# Mutating a minibinder against an ABM domain-containing protein

The target, an ABM domain-containing protein from Hylemonella gracilis: MVKHAHTQTFLEKPMSLKQMILAATLSAGSLLGAGQAFAADAPPDIKESPNGEIAVVATLEVKSGSEADFEKISRMSIMCSRLEPGNVSFTIHKALDTSKPTYVMYEVWRTKAALQSHFFQPYTQALFGAFKQHLSAPPAMSFIAELTPAPRSKPAQTDPKVLAECR

The starting binder, 79 residues long: QELSEEERERETARIAAALEAAIRALARIYREHGASLTPEERDELFQLYYQATSDYLEAEMLLEEVRRRRRRRRRRRRR

Predicted complex (target, then binder):
Amino acid sequence: MVKHAHTQTFLEKPMSLKQMILAATLSAGSLLGAGQAFAADAPPDIKESPNGEIAVVATLEVKSGSEADFEKISRMSIMCSRLEPGNVSFTIHKALDTSKPTYVMYEVWRTKAALQSHFFQPYTQALFGAFKQHLSAPPAMSFIAELTPAPRSKPAQTDPKVLAECR
Amino acid sequence: QELSEEERERETARIAAALEAAIRALARIYREHGASLTPEERDELFQLYYQATSDYLEAEMLLEEVRRRRRRRRRRRRR
């Protein structure tokens, strides 16, 4: 008497990373597919920079009256982002030349991977979550590379030949 | 075929909810597996995450504008 019980009702096999990415995108596409799911927009592509560093400029138009709440969330984002090992610089600036509340983010990251890691952080997600409530327009973001990058610790230039060239 | 304002709002809300779910799933993949991703896999995950976040923000801002207009119309009718 031989009993072949194929009763494994649970197989614990981890999905591949590609399978998980595909499942996430199919879920988004499936839920977005009501009527207009045929637009073929390419995802953003950040090219390699000459020294590996990626800088970010973001312009943020804030609703009048939201300044204090936006700045509070922004201060948390500044503090936490500067603690990331891959962060070179992280600043948020309030425009001085407009009556509308406008802010400019300027960030420098050591590598593309460091920038990518930053986007997945919970405090970055919290900042993005605040945008829907406090911004009057979608943020304008640019990924840029510094021309002729300065040394991170730069001595004063006193060479008379160099100074004469700038006169 | 023209959709009513209410139908457009409902569809936009459905899209925003789907995007939020996708964003959460992509962030979980990064949190759980990010250190083991190849550069190509990380680029793909990031591009999807960035695009979904951008589209989600746009959808949510459109919803807020529609709801703001409705509140204004209700206040005018109660005069």

The binder engages the target through two helices. Helix 1 lies against the target's L17, M20, I21, A24, S117 and F120. Helix 2 runs past P43, P44, K112 and Q116, across the aromatic F119, F128 and F131, and on to K132 and the loop from L135 to P139.

All structures and outcomes here are computational predictions, untested by experiment. Each round mutates the current lead, the best design so far, which is initially the starting binder.

## Round 1: M61→H

Versus the current lead, M61→H is predicted to bind worse. The binder's methionine rests against the target's L135, A137 and P138, whereas histidine finds no lasting contact. Losing that nonpolar contact plausibly explains the drop in this setting, and the mutation is set aside.

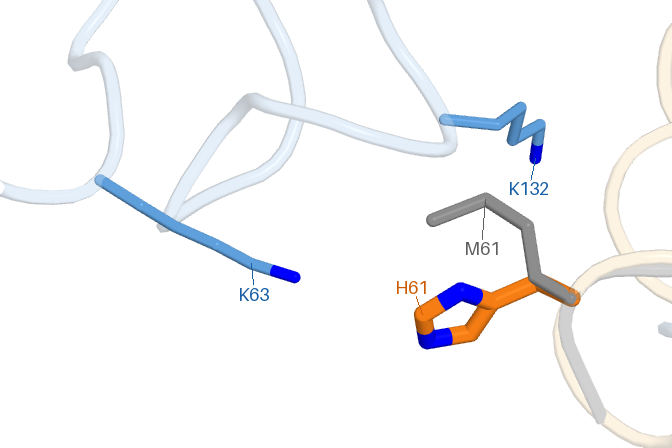
M61→H near the target's K63 and K132, with the old binder overlaid on the new pose (old side chain gray, new orange, target residues blue). Dashes in these pictures mark polar contacts in a single prediction; a bond that most other predictions lack is treated as absent in the text.

## Round 2: R42→K

The R42→K variant is judged equivalent to the current lead in predicted binding. Lysine keeps the positive charge but only grazes the target's Q116, which arginine lies against. Meanwhile the binder's E44 and L45 pick up the target's L17, perhaps compensating. The lead is unchanged.

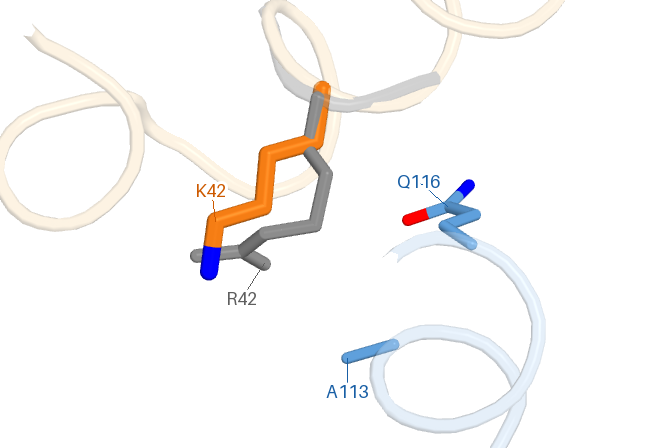
R42→K beside the target's A113 and Q116.

## Round 3: A25→P, L37→Q, E44→A and L57→M

Relative to the current lead, this combination is expected to bind far worse, and it is discarded. Alanine at 44 gives up the target's I21. Methionine at 57 keeps the target's F131 and P139 but loses K132, while glutamine at 37 still reaches L17. Proline at 25 may also distort helix 1, since it lacks the backbone hydrogen that helices use for bonding. No single cause can be isolated.

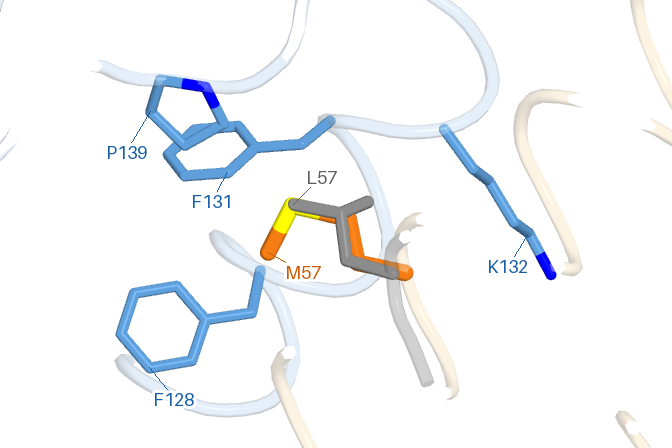
L57→M with the target's F128, F131, K132 and P139.

## Round 4: A18→M, Y30→V, L37→K and Y50→I

If these mutations are made, predicted binding is much poorer, and the binder cannot be placed reliably. In the lead, which stays, Y30 meets the target's S117 and F120, and Y50 meets P44, F119 and F143. Replacing both rings with smaller, branched side chains could leave gaps, though the other mutations may contribute.

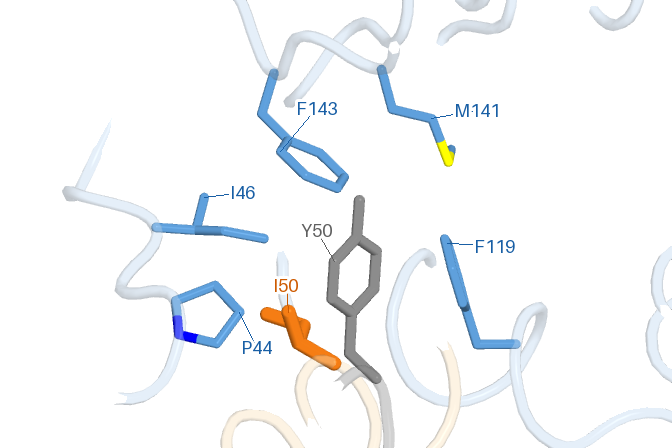
Y50→I, overlaid on the earlier design's pose, with the target's P44, I46, F119, M141 and F143.

## Round 5: L19→A, A22→L, Y30→H and H33→R

With these mutations in helix 1, predicted affinity holds roughly steady. Histidine at 30 keeps the target's F120 but loses the hydrogen bond to S117. Arginine at 33 trades contact with the target's L17 for a hydrogen bond to the M15 backbone. Leucine at 22 reaches the target's A24, A28 and F38, while alanine at 19 contributes little. Gains and losses may cancel, and none of the mutations is kept.

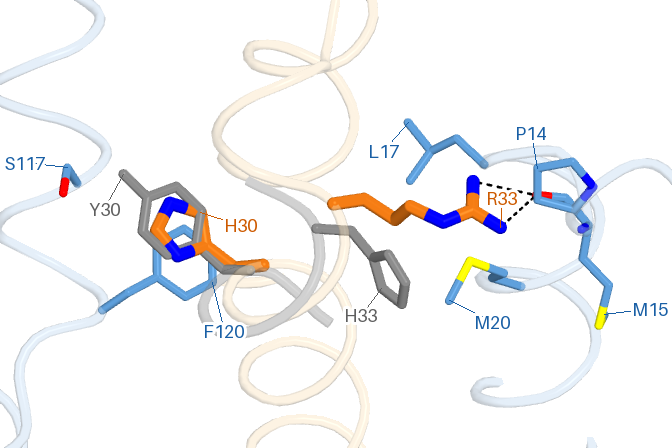
H33→R and Y30→H with the target's P14, M15, L17, M20, S117 and F120.

## Round 6: Y56→F

Computed for Y56→F: essentially unaltered binding. Removing the hydroxyl ends the hydrogen bond to the target's K132, and the remaining ring has no stable partner. The bond therefore seems dispensable, perhaps because water can satisfy the lysine instead. The lead retains tyrosine.

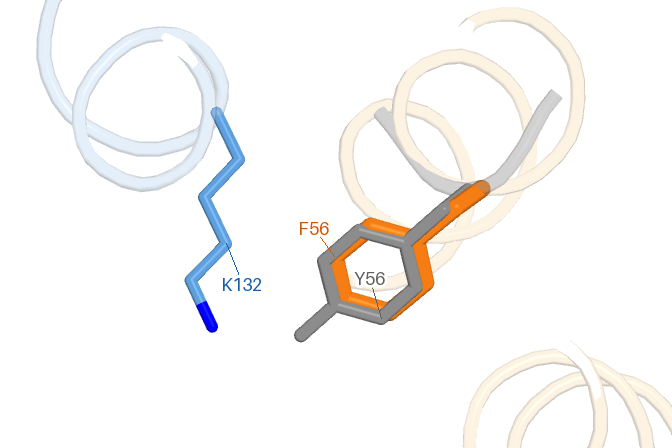
Y56→F beside the target's K132.

## Round 7: E11→Q

Versus the current lead, E11→Q is predicted to bind about equally well. The neutral glutamine meets the target's Q36, where glutamate has no persistent contact. The binder's I15, A18 and L19 also settle against the target's L31, S27 and A28. Extra contacts here bring no evident benefit, and the mutation is not adopted.

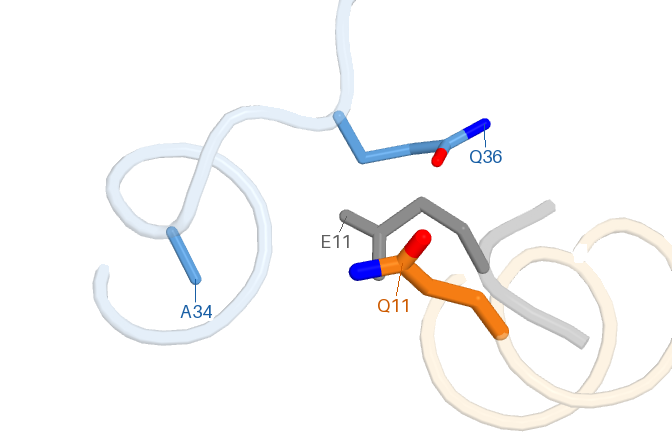
E11→Q near the target's A34 and Q36.

## Round 8: E60→D

The E60→D variant is predicted to bind far worse than the current lead, which stands. Aspartate has the same charge but is one carbon shorter, and it loses the target's K132. The binder's Y56 also loses its hydrogen bond to K132, and its L57 and L37 part from the target's P139 and L17. Since the Y56 bond looks dispensable, glutamate's reach may help seat this whole end of the helix.

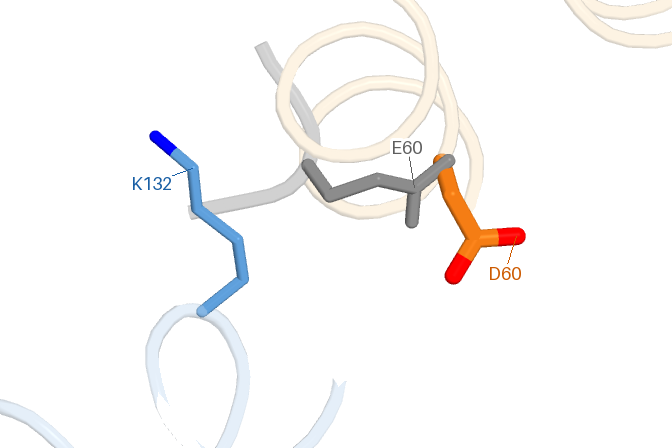
E60→D beside the target's K132.

## Round 9: Y49→W

Relative to the current lead, Y49→W is expected to bind about the same. Tyrosine hydrogen-bonds to the target's Q125 and F119 backbone. Tryptophan forfeits both bonds but still covers F119, F120 and Q125, and extends to F128. Broader aromatic contact seems to make up the difference. Tyrosine stays.

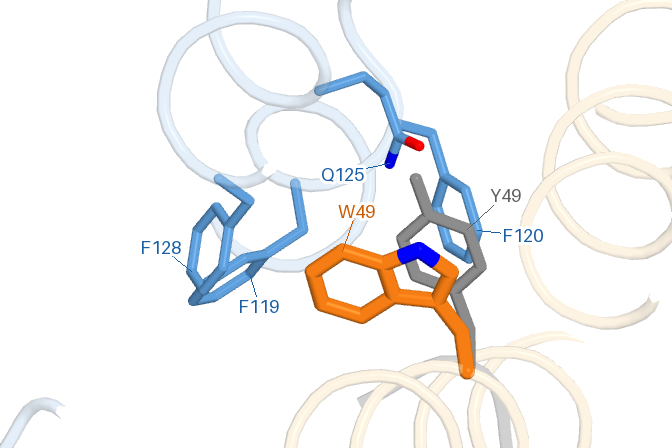
Y49→W among the target's F119, F120, Q125 and F128.

## Round 10: Y30→F, D43→M, E44→K and Q51→E

If these mutations are made, binding is predicted to be far poorer. No dependable bound arrangement emerges, and the variant is dropped. Methionine cannot reproduce the salt bridge from the binder's D43 to the target's K112, and is ill suited to its hydrogen bond with Q116. Phenylalanine at 30 lacks the hydroxyl for bonding to the target's S117. Together with the charge changes at 44 and 51, these losses leave the cause unresolved.

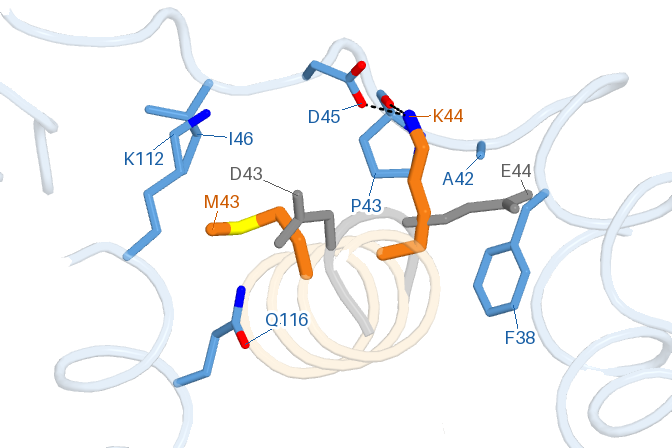
D43→M and E44→K with the target's F38, A42, P43, D45, I46, K112 and Q116.

## Round 11: Q47→N

With Q47→N, the binder's predicted affinity rises, and this variant becomes the current lead. Asparagine keeps the contact with the target's P43 but loses glutamine's hydrogen bond to the P44 backbone. The contacts do not explain the gain, although a shorter amide might fit more comfortably beside this loop.

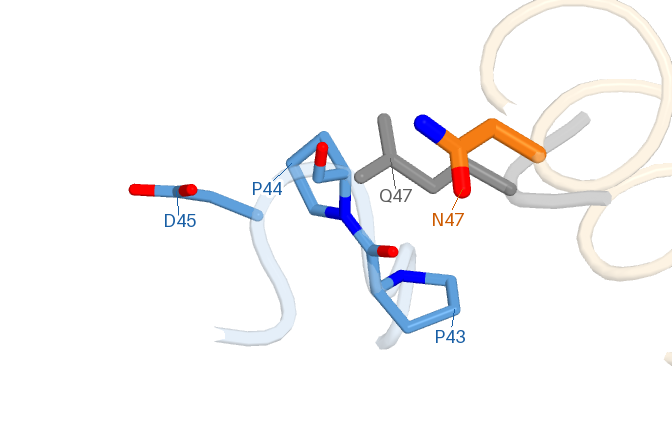
Q47→N beside the target's P43, P44 and D45.

## Round 12: Y49→H

Computed for Y49→H: weaker binding, so tyrosine remains. Histidine still touches the target's F120 and hydrogen-bonds to Q125, but loses F119 entirely. Given that tryptophan manages without either of tyrosine's hydrogen bonds, this position appears to depend chiefly on a large ring covering the target's phenylalanines.

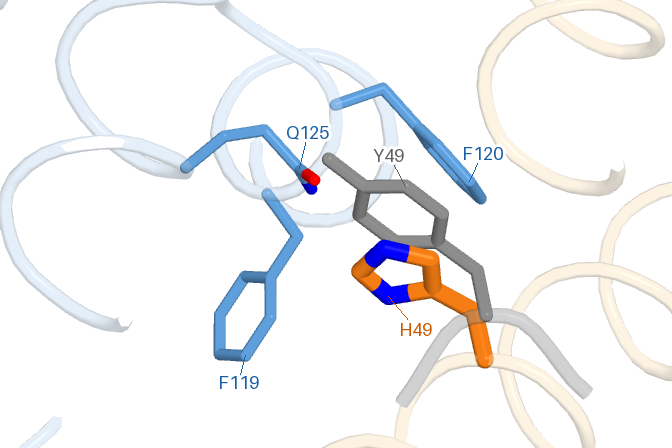
Y49→H with the target's F119, F120 and Q125.

## Round 13: F46→E, L48→E, L57→V and E60→A

Versus the current lead, this variant is predicted to bind far worse, with no trustworthy placement on the target, and is rejected. Glutamates replace hydrophobic residues facing the target's F119 and I21, where burying a charge would be costly. The smaller residues at 57 and 60 would also have less reach toward the target's F131, K132 and P139. Any of these could contribute.

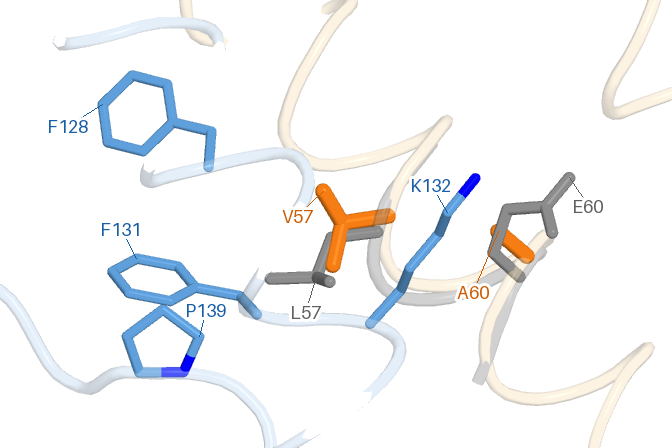
L57→V and E60→A, overlaid on the earlier design's pose, with the target's F128, F131, K132 and P139.

## Round 14: E11→L, I15→V, L57→Q and E58→R

Compared with the current lead, this variant is judged worse in predicted binding and is not kept. Leucine at 11, valine at 15 and arginine at 58 gain the target's A34, F38 and P138, respectively. Glutamine at 57, however, holds only the target's F131, losing K132 and P139. A polar side chain in that largely nonpolar spot is a plausible cause, though it is not tested alone.

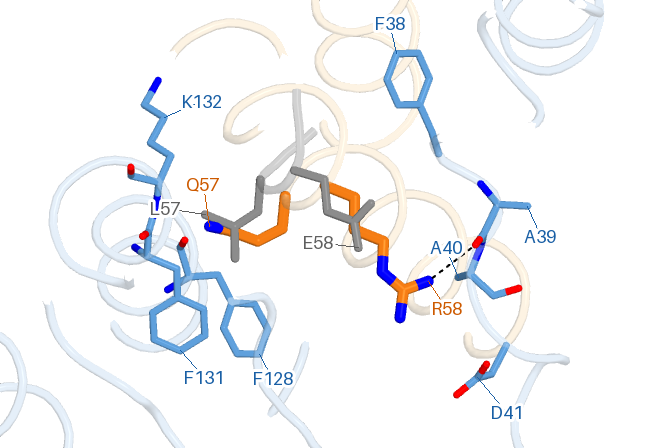
L57→Q and E58→R with the target's F38, A39, A40, D41, F128, F131 and K132.

## Round 15: A27→V, D55→R, Y56→W and M61→H

Relative to the current lead, this combination is predicted to bind better, and it becomes the new lead. Valine at 27 reaches the target's F120 and Q125, where alanine scarcely brushes F120. Tryptophan at 56 lies against the target's K132 in place of tyrosine's hydrogen bond. Arginine at 55 gives up the target's F38 and only skims G33 and D41.

Histidine at 61 now nestles against the target's K132, L135, A137 and P138 and hydrogen-bonds to the L135 backbone. The binder's E64 also gains a salt bridge to the target's K63. M61→H is unfavorable alone in round 1, so its fit seems to depend on the surrounding sequence. No individual mutation can claim the improvement.

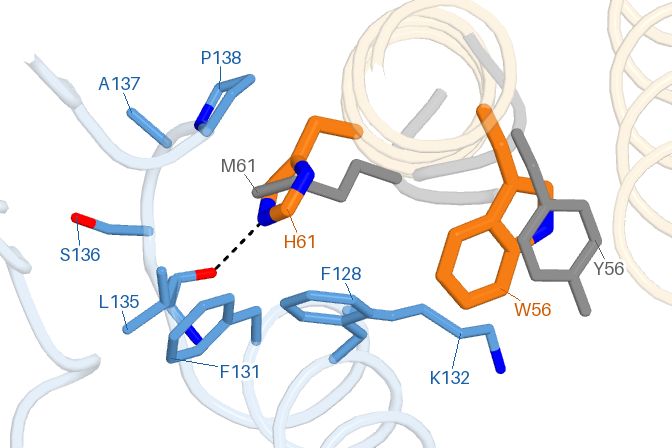
M61→H and Y56→W with the target's F128, F131, K132, L135, S136, A137 and P138.

## The resulting design

The best design overall carries A27→V, Q47→N, D55→R, Y56→W and M61→H: QELSEEERERETARIAAALEAAIRALVRIYREHGASLTPEERDELFNLYYQATSRWLEAEHLLEEVRRRRRRRRRRRRR

It is predicted to bind far better than the starting binder, with a confidently modelled interface. In this complex, the binder's N47 also hydrogen-bonds to the side chain and backbone of the target's D45.

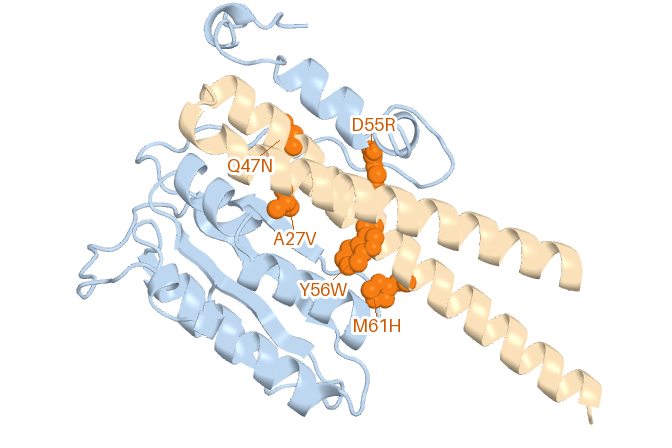
The final complex, with the target pale blue, the binder pale orange and side chains that differ from the start as orange spheres.

## What this target wants from a binder

The predictions favor a hydrophobic center on helix 2. The clearest evidence from single mutations supports a large aromatic, tyrosine or tryptophan, at binder position 49 against the target's F119 and F120. It also supports asparagine at 47 beside the target's P43 loop, and glutamate at 60 reaching K132.

The binder's F46, L48, Y50 and L57 supply nonpolar contact, and D43 pairs with the target's K112. These look worth preserving, although they are changed only in combinations. On helix 1, the predictions lean toward a ring at 30 facing the target's F120. V27, R55, W56 and H61 are favored as a set, while positions 11, 42 and 56 tolerate the conservative swaps tried.

The predictions argue against shortening E60, shrinking the ring at 49 or introducing H61 alone. Less directly, they discourage proline within helix 1 and charged or polar side chains at 46, 48 and 57.